Researcher: A leucine in a loop near the target's C-terminus sits among several binder side chains. The target is a CARD domain-containing protein from Oryzias melastigma: FSAQNLREIRPKFIENVSDPTLKKLLLKLRQCEVITSNEEEKVRAPELKSERARILFDTVKNKGEKASSILMKSLQEEDEFCFDNLMLGIDQ

The starting binder is a nanobody: QVQLVESGGGSVQAGGSLRLSCAASGYTLSGYQVAWFRQAPGKGDERVAVINWNSGTTNYADSVKGRFTISQDNAKNTVYLQMNSLKPEDTALYYCASQDVSGENFGEINWGQGTQVTVSS

The two are predicted to dock like this:
């Protein structure tokens, strides 16, 4: 996933990802060692789901395109409906 | 080299129909989402329809629901947009894009160049 594509996905991901899906993504990303235990704690700390989603997305994005592709593949596996609505959702 | 090429645009009277084609070459659309966009003069781009090639799942913009149908032809590696009950407001440059959603180039987007549709009253 390119930086431009991720920029367009970011607000839609934060707004639309469900809390159960977010928890599953955290488990998968820890299992794949994309995020550290310290990073997982930071993602889990806020009370607001939108802040947890924001921190997760930005943490993974800052690790590069391979990490971002693992996040998006994990989203597809855990919530195909959410994933499908993010793809080619570019409003340009 | 990979390409998406649109065809089937033209001029038509209001109430008429057109079918647009989006043909991929250099790759198979298996594992892709394919969408049709349009850009009207002085407006931003609008996604009008999308299809997931593997699942067949479709989605439409409210402005075209019931009038436009997106479909696929596996043998021709082609996506179609059937446009019925055309209105002058449908006048735009129509273009397609594909995004890899299951393959080795996961997330990569290929853009078409577009085909013009003009609907006159």
């Amino acid at each position: 996933f390119s930086a431009q594509n991720l920029r367009e996905i970011r607000p839609k991901f934060i707004e639309n990802v469900s809390d159960p899906t977010l928890k599953k993504l955290l488990l998968k990303l820890r299992q794949c060692e994309v995020i550290t235990s310290n990073e997982e704690e930071k993602v889990r700390a806020p009370e607001l789901k939108s802040e947890r989603a924001r921190i997760l997305f930005d943490t993974v994005k800052n690790k590069g395109e391979k990490a971002s592709s693992i996040l998006m593949k994990s989203l597809q596996e855990e919530d195909e409906f959410c994933f499908d609505n993010l793809m080619l959702g570019i409003d340009q | 080299q990979v390409q998406l090429v649109e065809s089937g645009g033209g001029s038509v009277q209001a109430g008429g129909s057109l079918r647009l084609s989006c043909a991929a070459s250099g790759y198979t659309l298996s594992g892709y989402q394919v969408a049709w966009f349009r850009q009207a003069p002085g407006k931003g781009d609008e996604r009008v329809a999308v299809i997931n090639w593997n699942s067949g799942t479709t989605n439409y913009a409210d402005s075209v629901k019931g009038r436009f149908t997106i479909s696929q032809d596996n043998a021709k590696n082609t996506v179609y947009l059937q446009m019925n009950s055309l209105k002058p407001e449908d006048t735009a440059l129509y273009y397609c894009a594909s995004q890899d959603v299951s393959g080795e180039n996961f997330g990569e987007i290929n853009w078409g160049q577009g085909t013009q549709v003009t609907v006159s009253s």

Modeller: That leucine is target L88, surrounded by binder A35, F37, R47, A97, Q99 and I109, numbered sequentially rather than by an antibody scheme. All structures and binding effects here are computed, not measured.

Researcher: The starting design is our incumbent, the best so far. Its Q99, in CDR3, hydrogen-bonds to target N5 and the L88 backbone, while N52 and N59 in CDR2 graze target D84 and N85. How does N52→Y/N59→S/Q99→L rank?

Modeller: Far below the incumbent, with no reliable predicted pose. Leucine cannot make glutamine's side-chain hydrogen bonds, but any of the changes could be responsible.

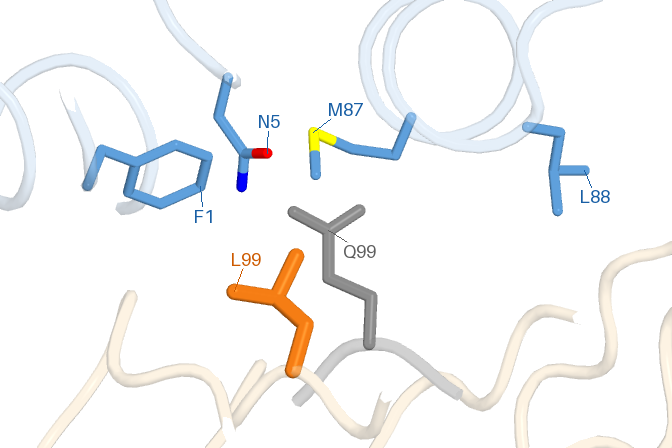
Q99→L near target N5 and L88, with the old side chain gray, the new one orange and target residues blue. Each close-up shows one of several predicted models, with close polar atoms joined by dashes; a bond that most other predictions lack is treated as absent in the text.

Researcher: V101 in CDR3 rests against target F83 and M87, its backbone bonded to Q76. Is V101→L bad news?

Modeller: Yes, predicted binding suffers greatly, and no convincing complex forms. The contacts don't explain why so mild a change costs so much here.

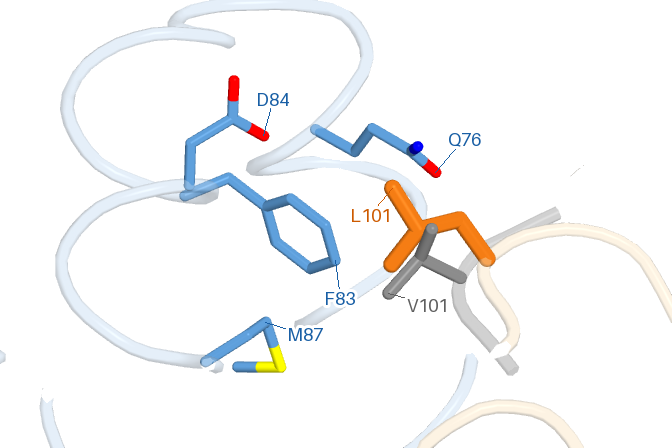
V101→L beside target Q76, F83 and M87.

Researcher: In CDR3, A97 touches target L88, F106 lies against F1, S69, M72, K73 and F83, and G107 brushes F1 and N5. Does A97→Y/F106→I/G107→S weaken or strengthen binding?

Modeller: It weakens predicted binding sharply, leaving the pose uncertain. Crowding at L88 and losing the ring are both plausible causes.

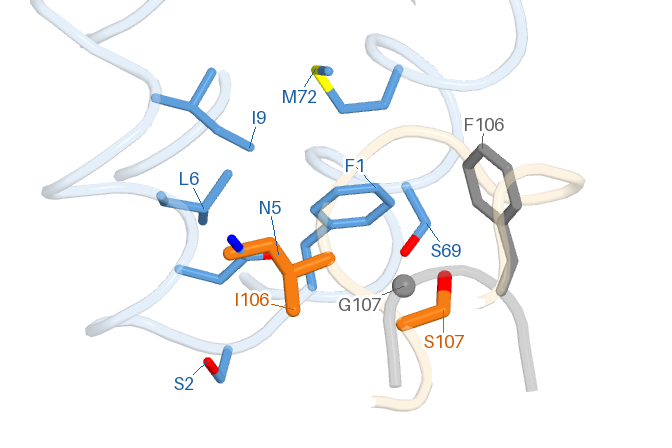
F106→I/G107→S laid onto the incumbent's pose, near target F1, N5 and M72.

Researcher: I109, also in CDR3, contacts target L88. Does F106→Y/G107→Y/I109→T compromise recognition?

Modeller: Yes, severely, and no dependable pose is predicted. Bulk at 107 or a smaller, polar residue beside L88 might be responsible.

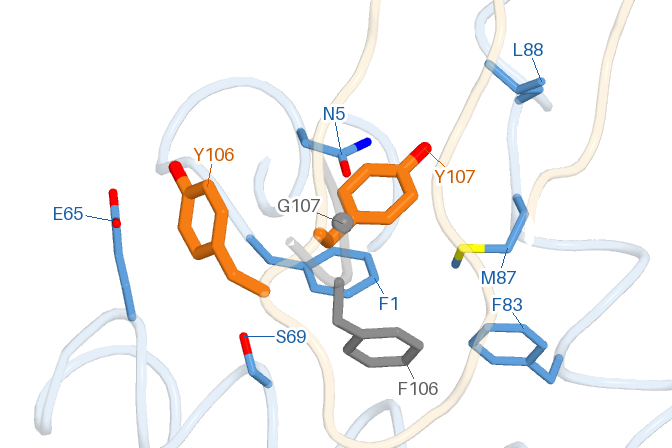
F106→Y/G107→Y on the incumbent's pose, near target F1, N5 and F83.

Researcher: V34 in CDR1 and S98 in CDR3 hardly reach target L88. Where does V34→L/S98→V/F106→S rank?

Modeller: Far lower in predicted binding, without a settled pose. Serine would leave the ring's space largely empty, though its effect isn't isolated.

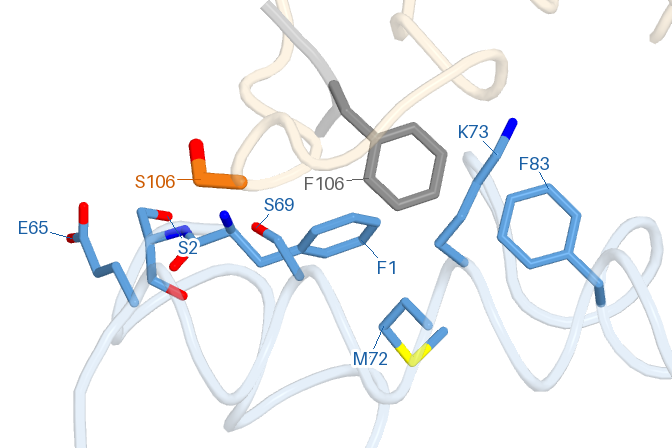
F106→S on the incumbent's pose, near target F1, M72 and F83.

Researcher: Q33 in CDR1 hydrogen-bonds to the backbone of target D84. Is Q33→I bad news?

Modeller: No, predicted binding rises greatly, and this becomes the incumbent. I33 nestles against target D84 and M87, and binder N52 gains a hydrogen bond to D84. Nonpolar packing beside the methionine seems worth more than the old backbone bond.

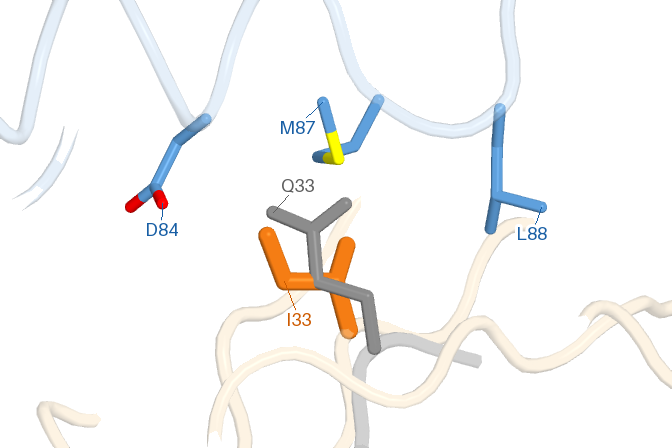
Q33→I beside target D84, M87 and L88.

Researcher: With I33 on target D84 and M87, S98 skimming L88, and Q99 bonded to N5 and L88, does I33→W/S98→A/Q99→N weaken or strengthen binding?

Modeller: It weakens it greatly in the prediction, which finds no trustworthy pose. Tryptophan may be too large, or asparagine too short to reach glutamine's partners.

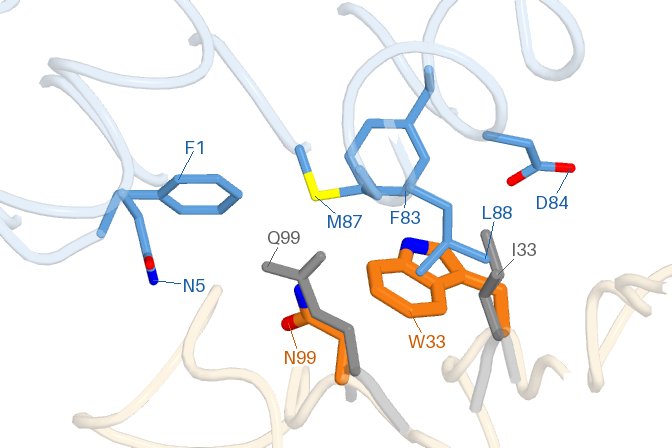
I33→W/Q99→N near target N5, D84, M87 and L88.

Researcher: F106 still sits among target F1, S69, M72, K73 and F83. Does F106→Y alone compromise recognition?

Modeller: No, predicted recognition is about the same, so the incumbent stays. Tyrosine keeps the packing and adds hydrogen bonds to target Q76 and the M72 and K73 backbones. Their benefit may be offset by the cost of taking a hydroxyl out of water.

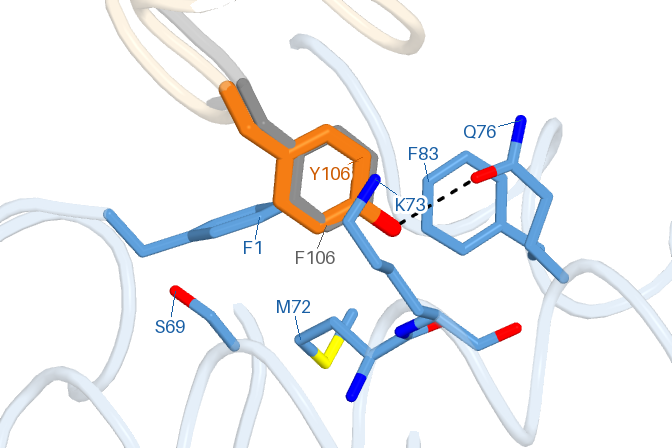
F106→Y among target F1, M72, K73, Q76 and F83.

Researcher: G107 only skims target F1 and N5. How does G107→R rank?

Modeller: Far below the incumbent in predicted binding. Arginine scarcely meets N5, and binder Q99 loses its bond to N5, although some packing appears elsewhere. The loop may need glycine's small size or flexibility.

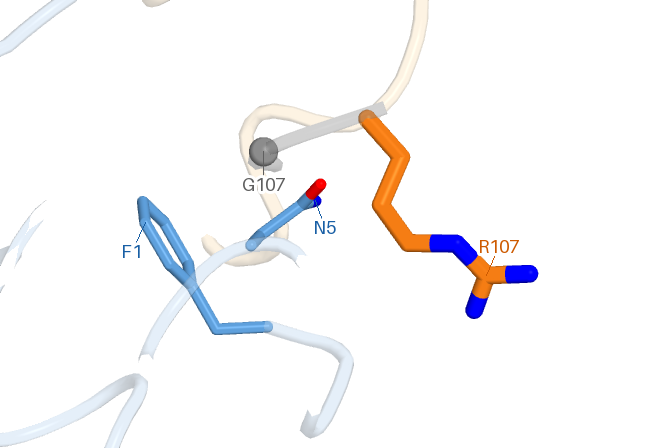
G107→R near target F1 and N5.

Researcher: Is F106→L, replacing the ring that lies against target M72 and F83, bad news?

Modeller: Yes, predicted binding suffers. Leucine keeps target F1 but trades S69, M72, K73 and F83 for N5 and M87. Despite new contacts elsewhere, binder Q99 loses N5 and M87, and A97 loses L88. An aromatic ring probably fills this pocket better.

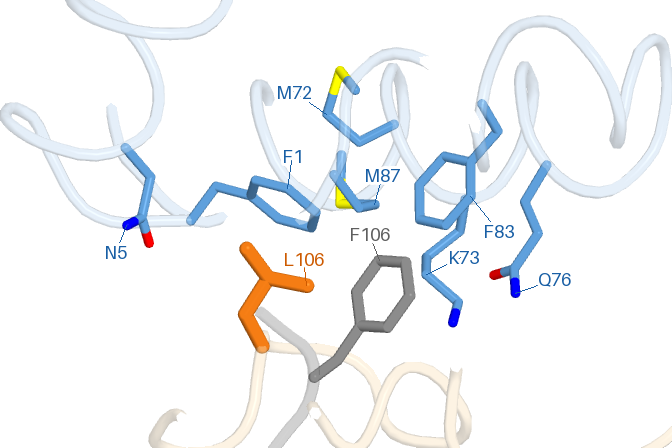
F106→L near target F1, N5, M72 and M87.

Researcher: In the incumbent, N59 hydrogen-bonds to target N85, V101 touches F83 and M87, and F106 occupies its pocket. Does N59→Y/V101→L/F106→Y weaken or strengthen binding?

Modeller: It strengthens predicted binding, and all three changes enter the incumbent. Y59 lies against target F81, D84 and N85 and hydrogen-bonds to D84. L101 keeps valine's contacts. Y106 bonds to Q76 and the F1, M72 and K73 backbones, and binder I33 reaches L88.

Y59 is a tempting explanation, since Y106 alone was neutral and L101 hurt the starting design, but nothing isolates it. Leucine's effect at 101 apparently depends on its surroundings.

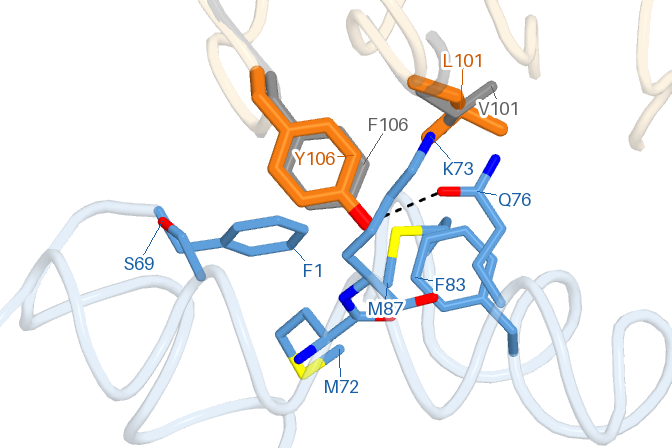
F106→Y/V101→L near target M72, Q76, F83 and M87.

Researcher: Given those tyrosine contacts, and I109 against target L88, does Y59→N/Y106→F/I109→V compromise recognition?

Modeller: Yes, predicted recognition falls steeply. N59 only grazes target N85, F106 packs without the hydrogen bonds, and V109 still meets L88. Losing the Y59 patch may matter, as may keeping L101 without the tyrosines.

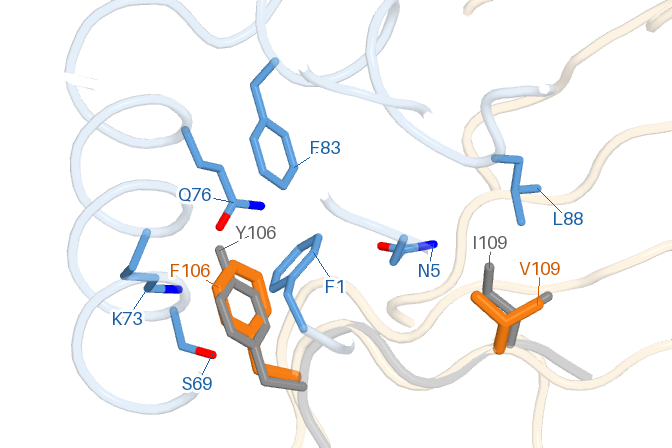
Y106→F/I109→V near target F1, Q76, F83 and L88.

Researcher: Y59 covers target F81, A97 touches L88, and Y106 lies against M72. Where does Y59→G/A97→S/Y106→T rank?

Modeller: Far lower, with no credible pose predicted. Removing both rings probably strips away too much packing.

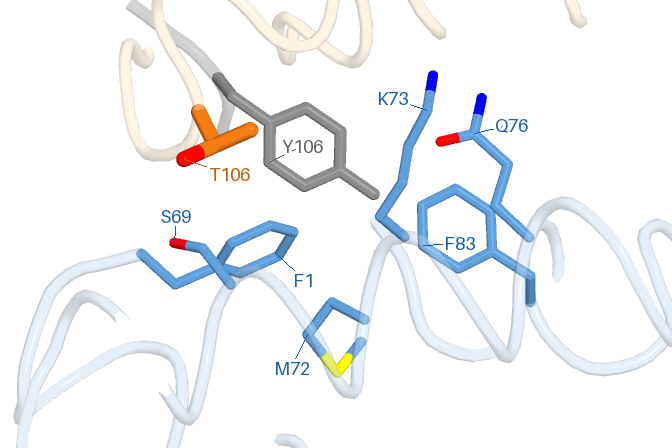
Y106→T on the incumbent's pose, near target F1, M72 and Q76.

Researcher: With Y59 bonded to target D84, G107 near F1 and N5, and I109 on L88, is Y59→S/G107→A/I109→N bad news?

Modeller: Yes, predicted binding drops heavily and the pose is unresolved. A lost ring, a stiffer loop or an amide beside L88 could each contribute.

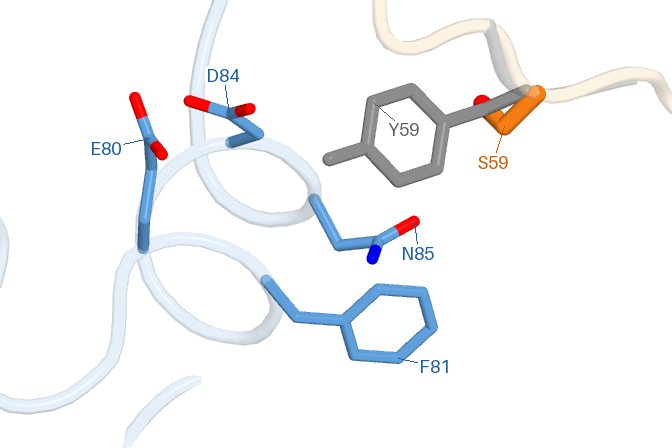
Y59→S on the incumbent's pose, near target F81, D84 and N85.

Researcher: A97 puts just a methyl against target L88. Does A97→S alone weaken or strengthen binding?

Modeller: It weakens predicted binding. Serine holds no lasting target contact and the pose shifts, with L88 leaving binder A35 and F37 for V50, T57 and Y59. Binder I33 also loses target D84. A hydroxyl seems unwelcome in the leucine's nonpolar pocket.

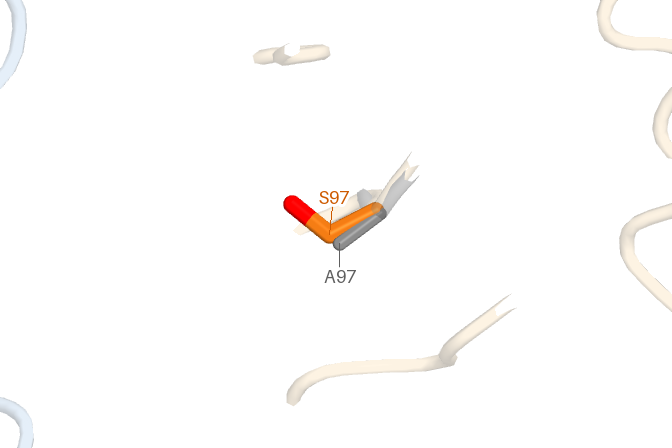
A97→S with the old binder laid onto the new pose, and no target residue close enough to draw.

Researcher: V34 is at the fringe of target L88, I109 touches it, and L101 meets F83 and M87. Does V34→T/L101→E/I109→M compromise recognition?

Modeller: Yes, greatly, with no firm pose predicted. A charge against that nonpolar patch, near acidic target D84, is one likely cause.

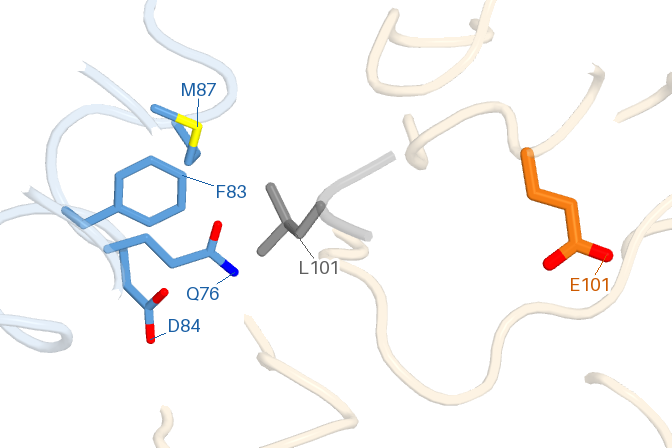
L101→E on the incumbent's pose, near target F83, D84 and M87.

Researcher: I33 contacts target D84, M87 and L88, while S55 in CDR2 brushes E80 and S98 brushes L88. How does I33→V/S55→E/S98→G rank?

Modeller: Far below the incumbent, and the predicted pose is unreliable. Valine may pack less fully, glutamate may repel target E80, and glycine may loosen CDR3.

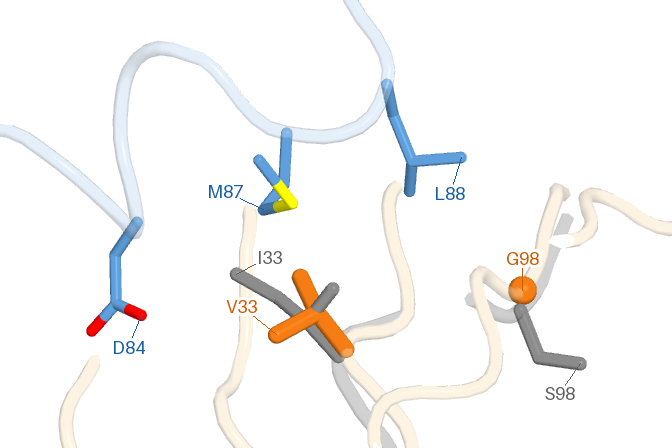
I33→V/S98→G near target D84, M87 and L88.

Researcher: Which design is best overall?

Modeller: The one carrying Q33→I/N59→Y/V101→L/F106→Y, predicted to bind far better than the start, with a confidently modelled interface: QVQLVESGGGSVQAGGSLRLSCAASGYTLSGYIVAWFRQAPGKGDERVAVINWNSGTTYYADSVKGRFTISQDNAKNTVYLQMNSLKPEDTALYYCASQDLSGENYGEINWGQGTQVTVSS

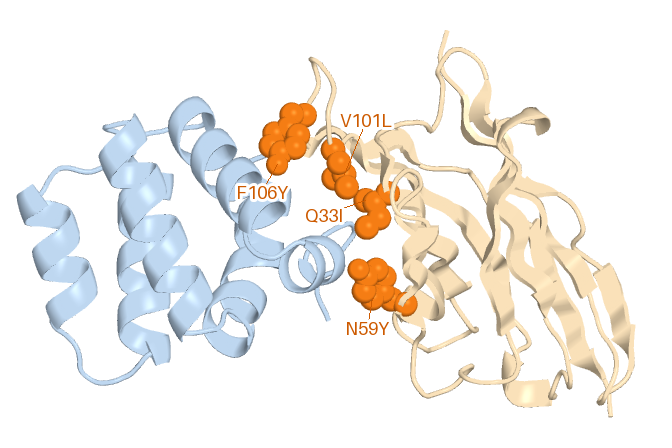
The final complex, target pale blue and binder pale orange, with changed side chains as orange spheres.

Researcher: What does this target want from a binder?

Modeller: The predictions favor a nonpolar pocket for target L88, lined by binder I33, A35, F37, A97 and I109. They favor an aromatic ring at 106 against target F1, M72 and K73 and, less certainly, tyrosine at 59 over F81, D84 and N85. Position 101 offers an aliphatic side chain to target F83 and M87, with leucine succeeding only alongside other changes. Binder Q99 and R47 bond to the target's backbone around L88, and N52 bonds to D84.

They disfavor a hydroxyl at 97, losing the ring at 106, and arginine in place of G107. Every design replacing Q99 or I109 also fares badly, though those changes never come alone.